The target was a WXG100 family type VII secretion target from Paenibacillus.

Target sequence: MSRISLQMDDLRRAIRQCEQLKQRLHDQEQQMRTIYGRLHDWKGESAEKLSRMMEGFLQGTTVRIQELDTHTEQLQRYISNMEIADRYQQYR

Starting binder sequence: RKEDKIEMIFALLQEMLSEEIKYIQIVIKYLNELEDDQESEAPPEKLISFLQELKKQTIEWEELLLEFMEELEEEEEEEEEEEEEEE

All structures and binding outcomes were predictions from computer-generated interfaces, not measurements.

## Variant 1: Y23H

The Y23H variant was expected to bind more weakly than the incumbent, initially the starting design. In the binder's first helix, Y23 had hydrogen-bonded to target Q17 and Q20 and packed against Q20, L21 and R24. The variant could not be placed reliably; the shorter histidine probably failed to span this partly polar patch.

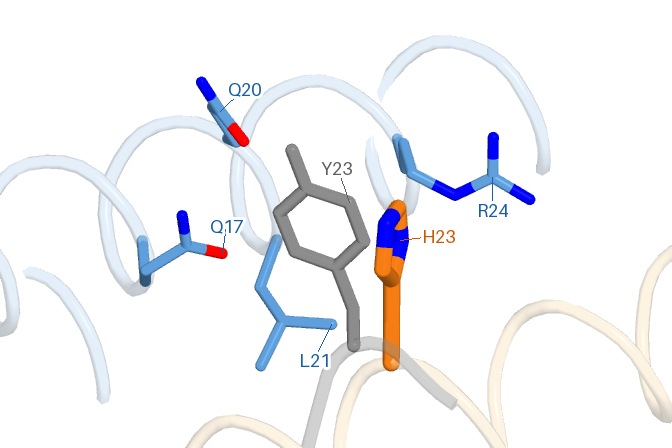
Y23H beside target Q17, Q20, L21 and R24, with the old side chain gray, the new one orange and target residues blue. Each close-up shows one of several predicted models, with close polar atoms joined by dashes; only those that persist from model to model count as bonds in the text.

## Variant 2: L47G

Versus the incumbent, L47G was predicted to bind worse. L47, in the binder's second helix, had rested against target C18 and H71. No dependable pose emerged with glycine, which removes the side chain and tends to destabilize helices.

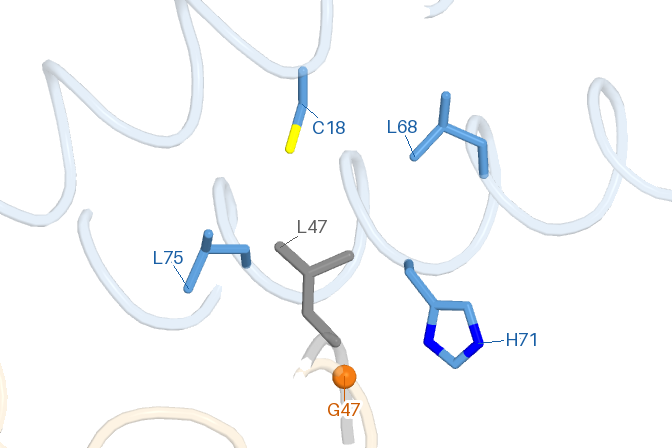
L47G overlaid on the earlier pose, with target C18, L68, H71 and L75.

## Variant 3: I9R/E20Q

According to the prediction, I9R/E20Q bound less well than the incumbent. In the first helix, I9 had contacted target I35 and W42, and E20 target L25. The variant's placement was uncertain. Arginine plausibly suited those hydrophobic partners poorly, but its effect was not isolated.

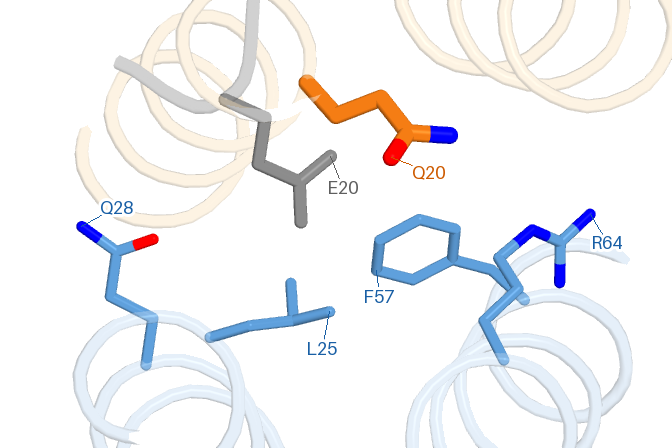
E20Q with target L25, Q28, F57 and R64.

## Variant 4: W61L

With W61L, predicted binding was poorer. The second-helix tryptophan had covered target M53, G56 and F57. Leucine yielded no trustworthy pose, suggesting that this nonpolar surface needed a broader side chain.

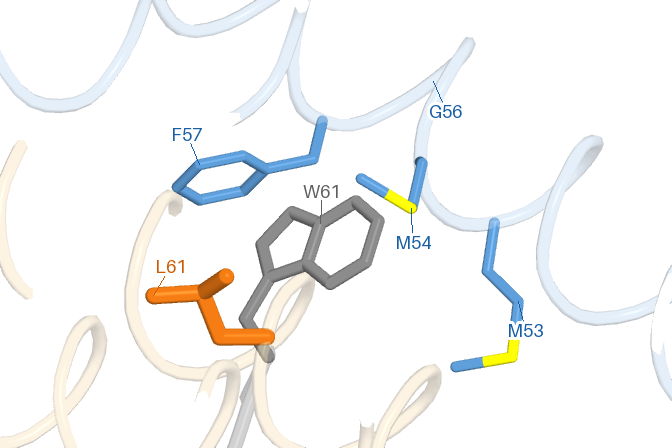
W61L overlaid on the earlier pose, with target M53, M54, G56 and F57.

## Variant 5: I9L/F50L

Weaker binding was expected of I9L/F50L. Binder I9 had adjoined target I35 and W42, while second-helix F50 lay across target R64, E67, L68 and H71. The variant's position was unresolved. Both replacements were hydrophobic, so shape may have mattered at either site.

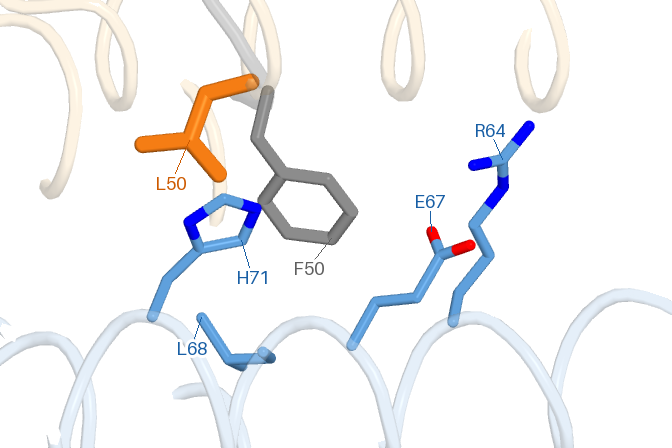
F50L overlaid on the earlier pose, with target R64, E67, L68 and H71.

## Variant 6: D37K

Against the incumbent, D37K was computed to bind worse. Binder D37, in the loop between the helices, had made no consistent target contact, yet the charge reversal left no reliable pose. The contacts did not explain this.

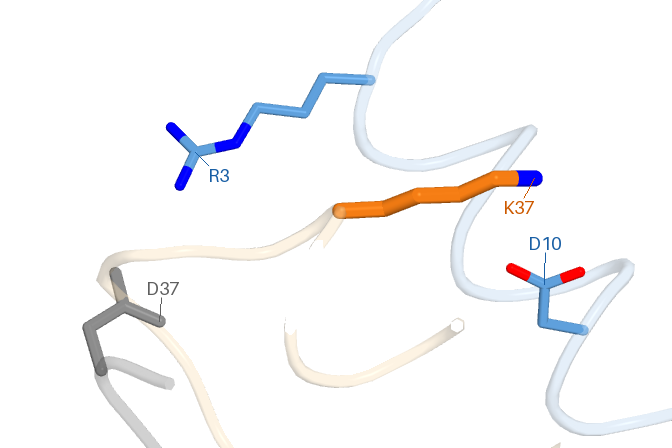
D37K overlaid on the earlier pose, with target R3 and D10.

## Variant 7: Y23V/F50R

The prediction put Y23V/F50R below the incumbent, without a credible pose. The replacements removed the binder's aromatic rings facing target Q17, Q20, L21 and R24 and target R64, E67, L68 and H71, respectively. Valine cannot reproduce tyrosine's hydrogen bonds, and arginine might be repelled by target R64; either could have contributed.

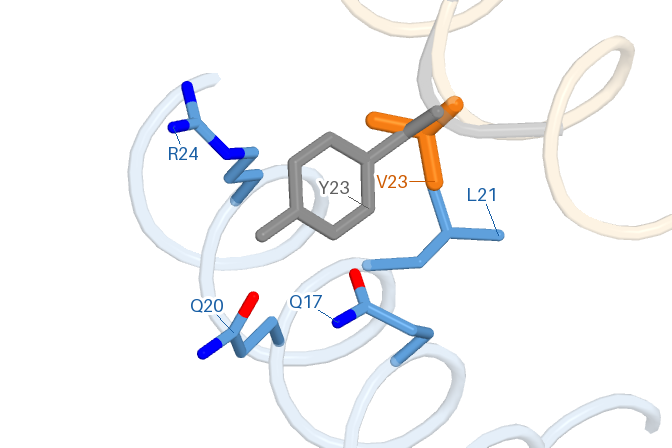
Y23V overlaid on the earlier pose, with target Q17, Q20, L21 and R24.

## Variant 8: L64F

With L64F, binding was likely to be better, and this variant became the incumbent. Second-helix L64 had only grazed target M53, whereas phenylalanine packed against both M53 and K49, probably filling spare room. Elsewhere, binder I9 reached target L39, binder F68 left target M53, and the salt bridge to target R24 passed from binder E19 to E20.

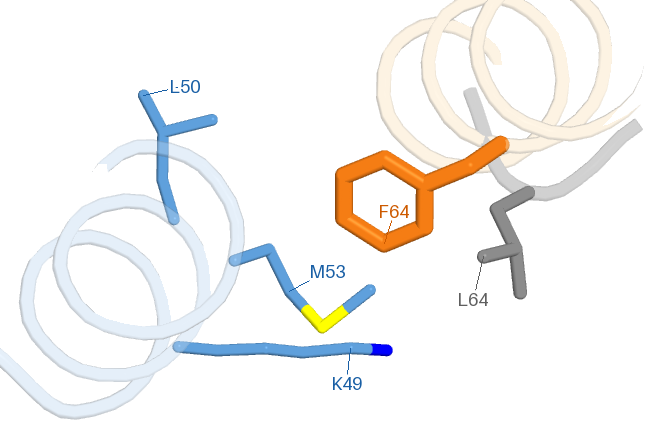
L64F with target K49, L50 and M53.

## Variant 9: K46Q

K46Q was expected to bind far more weakly than the incumbent. Second-helix K46 had merely brushed target H71 and Q74, yet the variant could not be positioned with confidence. Such marginal contacts did not account for so large a loss.

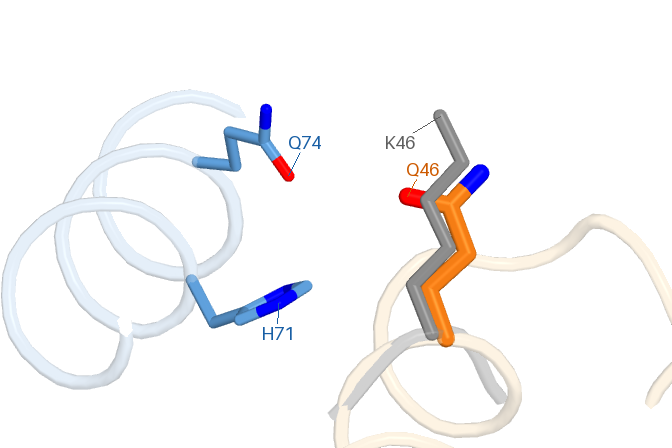
K46Q with target H71 and Q74.

## Variant 10: F68L

Relative to the incumbent, F68L had worse predicted binding. Second-helix F68 had packed against target W42, S46 and L50; leucine touched K49 and L50 instead, apparently lacking the reach to engage W42. Binder W61 and L65 gained packing, but the salt bridge from binder E20 to target R24 disappeared.

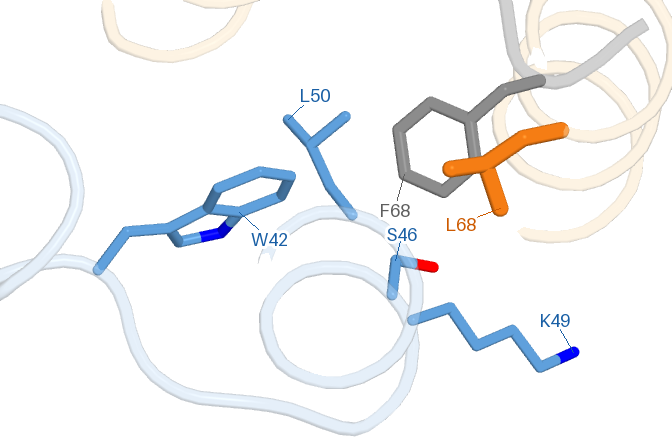
F68L with target W42, S46, K49 and L50.

## Variant 11: L12Y

According to the prediction, L12Y bound far worse than the incumbent. First-helix L12 had packed against target I35. Tyrosine gave no dependable pose, perhaps because its bulky ring and hydroxyl fitted this aliphatic contact poorly.

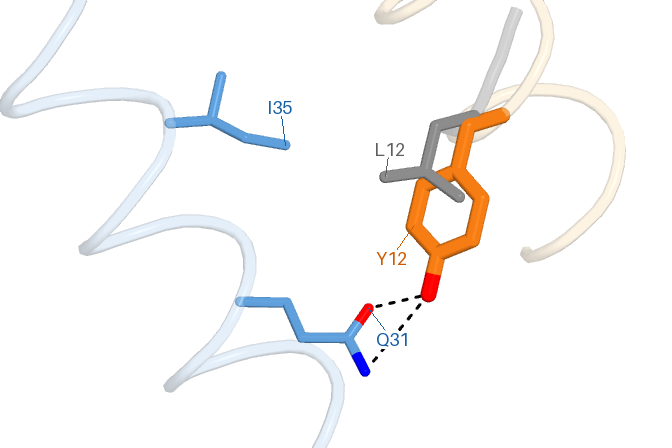
L12Y with target Q31 and I35.

## Variant 12: E19P/E20M

With E19P/E20M, binding was likely to be poorer. Binder E19 had been at the fringe of target R24, with which E20 formed a salt bridge. The pose became uncertain. Methionine cannot form that bridge and proline probably disturbed the first helix, but these effects were inseparable.

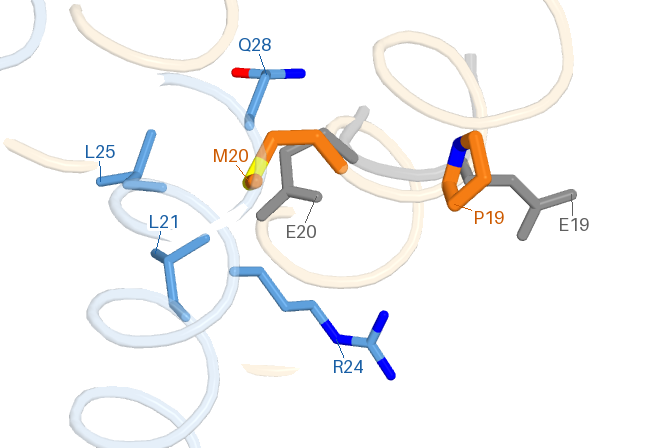
E19P/E20M with target L21, R24, L25 and Q28.

## Variant 13: L47T/Q57D

L47T/Q57D was expected to bind more tightly and became the incumbent. Binder L47 had packed against target C18 and H71; threonine hydrogen-bonded to H71 and packed against H71 and L75. At second-helix position 57, aspartate turned glutamine's hydrogen bond to target R64 into a salt bridge. Either change may have outweighed the loss of binder E20's bridge to target R24.

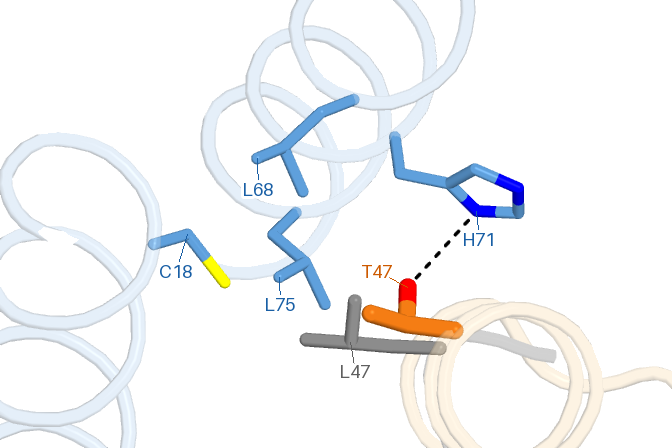
L47T with target C18, L68, H71 and L75.

## Variant 14: W61F

Versus the incumbent, W61F was predicted to bind better and was carried forward. Phenylalanine kept tryptophan's contacts with target M53, M54 and F57. Given the result with leucine, an aromatic ring seemed useful here, with the smaller ring perhaps fitting more comfortably. Binder K5 also gained a hydrogen bond to the backbone of target R38, although binder T47 lost some packing.

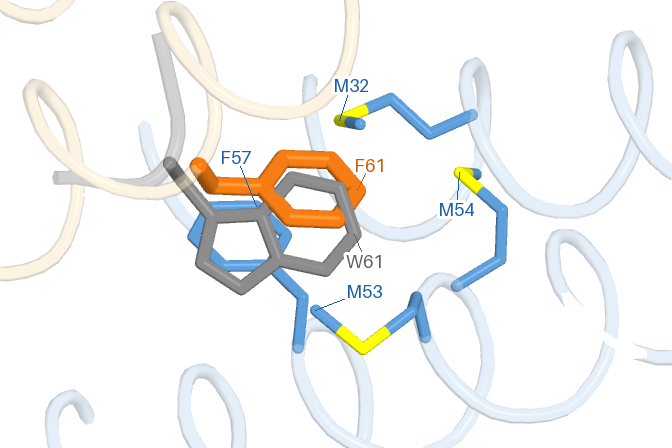
W61F with target M32, M53, M54 and F57.

## Variant 15: L34I/T58E

The prediction ranked L34I/T58E above the incumbent, which it replaced. In the binder's loop, isoleucine retained leucine's contacts with target D10 and L11. Second-helix T58 had scarcely reached target F57, whereas the longer glutamate packed against it and hydrogen-bonded to target Q28. Binder E20 also regained its bridge to target R24. The added contacts offered a plausible explanation, but neither replacement was tested alone.

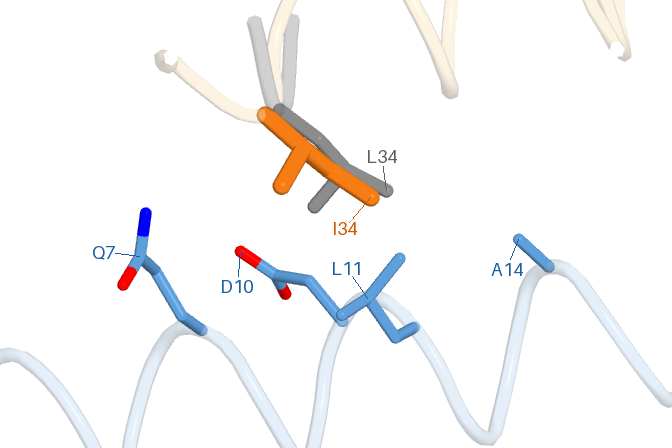
L34I with target Q7, D10, L11 and A14.

## Variant 16: L13I

With L13I, binding was likely to be comparable, and the incumbent was kept. Both isomers packed against target M32 and I35 from the first helix, suggesting that this hydrophobic site accepted either shape, although binder F61 lost contact with target M32.

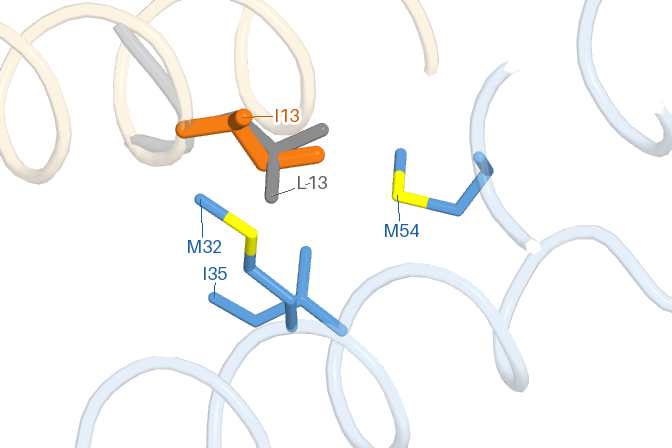
L13I with target M32, I35 and M54.

## Variant 17: E20T

E20T was expected to bind about as tightly as the incumbent and was not retained. Binder E20 had packed against target R24, L25 and Q28 and formed a salt bridge with R24. Threonine touched only Q28, adding a hydrogen bond to it, while binder M16 and Y23 lost backbone-mediated hydrogen bonds. The salt bridge therefore appeared dispensable.

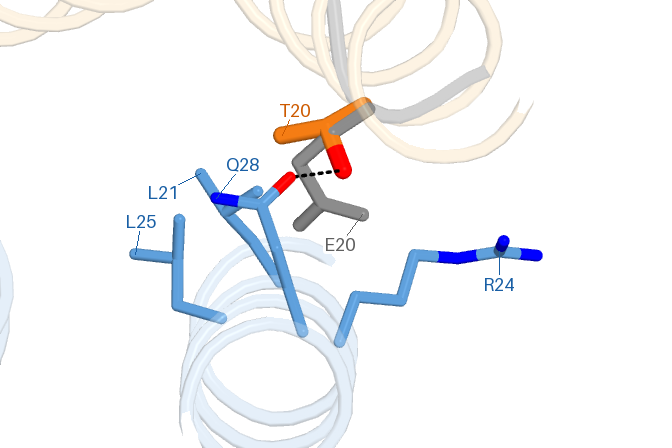
E20T with target L21, R24, L25 and Q28.

## Variant 18: M16I

M16I was predicted to bind about as well as the incumbent, which remained in place. At this first-helix position, isoleucine preserved methionine's packing against target Q28, Q31 and M32 but lost the backbone hydrogen bond to Q28. Nonpolar coverage seemingly mattered more than that bond.

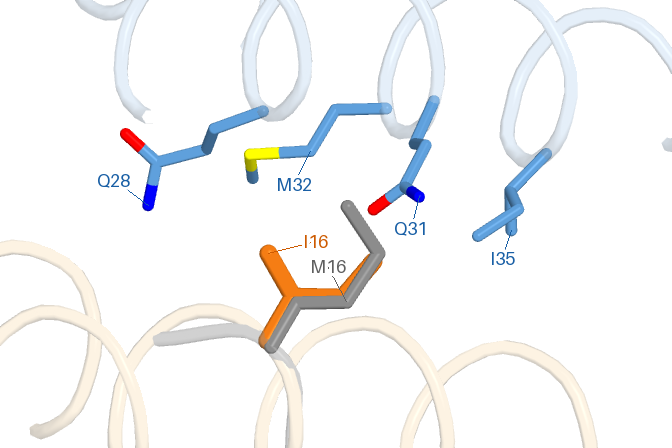
M16I with target Q28, Q31, M32 and I35.

## Variant 19: T47E

According to the prediction, T47E bound far worse than the incumbent. Binder T47 had packed against target L75; glutamate contacted both L75 and H71, but probably put a charge in a poorly solvated site. Binder Y30 also lost its hydrogen bond and packing with target D10, and binder P43 left target Q74.

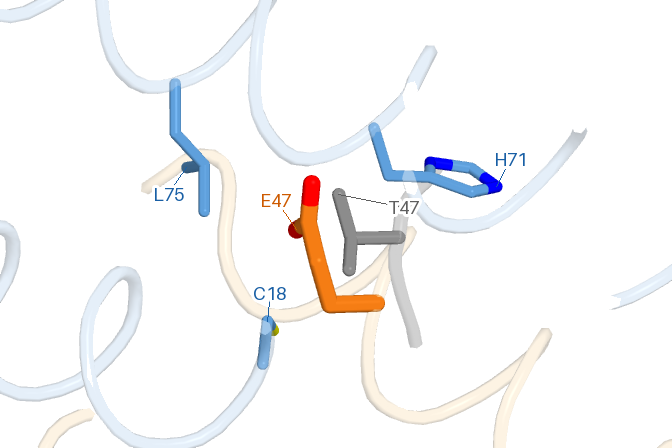
T47E with target C18, H71 and L75.

## Final design and target preferences

The best design was variant 15, carrying L34I/L47T/Q57D/T58E/W61F/L64F. It had a confidently modelled interface and was predicted to bind far better than the starting design.

Final binder sequence: RKEDKIEMIFALLQEMLSEEIKYIQIVIKYLNEIEDDQESEAPPEKTISFLQELKKDEIEFEEFLLEFMEELEEEEEEEEEEEEEEE

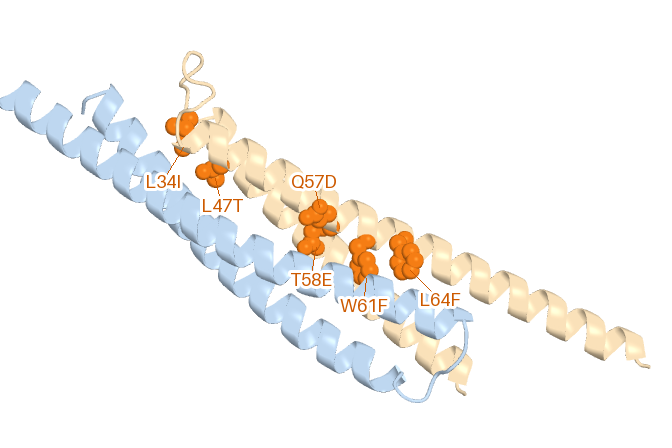
The final complex, with the target pale blue, the binder pale orange and the replaced side chains as orange spheres.

The predictions favored aromatic side chains on the binder's second helix: phenylalanine at 61 against target M53, M54 and F57, at 64 against M53, and at 68 against W42 and L50. Leucine was inferior at each. Binder F50 also covered target R64, E67, L68 and H71, though it was never replaced alone.

On the first helix, they favored tyrosine at 23, combining packing with hydrogen bonds to target Q17 and Q20, and nonpolar, nonaromatic residues at 9, 12, 13 and 16 along target Q28 to L39. Positions 13 and 16 tolerated isoleucine, and 20 tolerated threonine.

Acidic binder residues at 57 and 58, facing target R64 and Q28, and threonine at 47, beside target L75, were favored only as parts of paired replacements. The predictions argued against glycine or glutamate at binder position 47, tyrosine at 12, histidine at 23 and, for reasons the contacts left unclear, D37K and K46Q.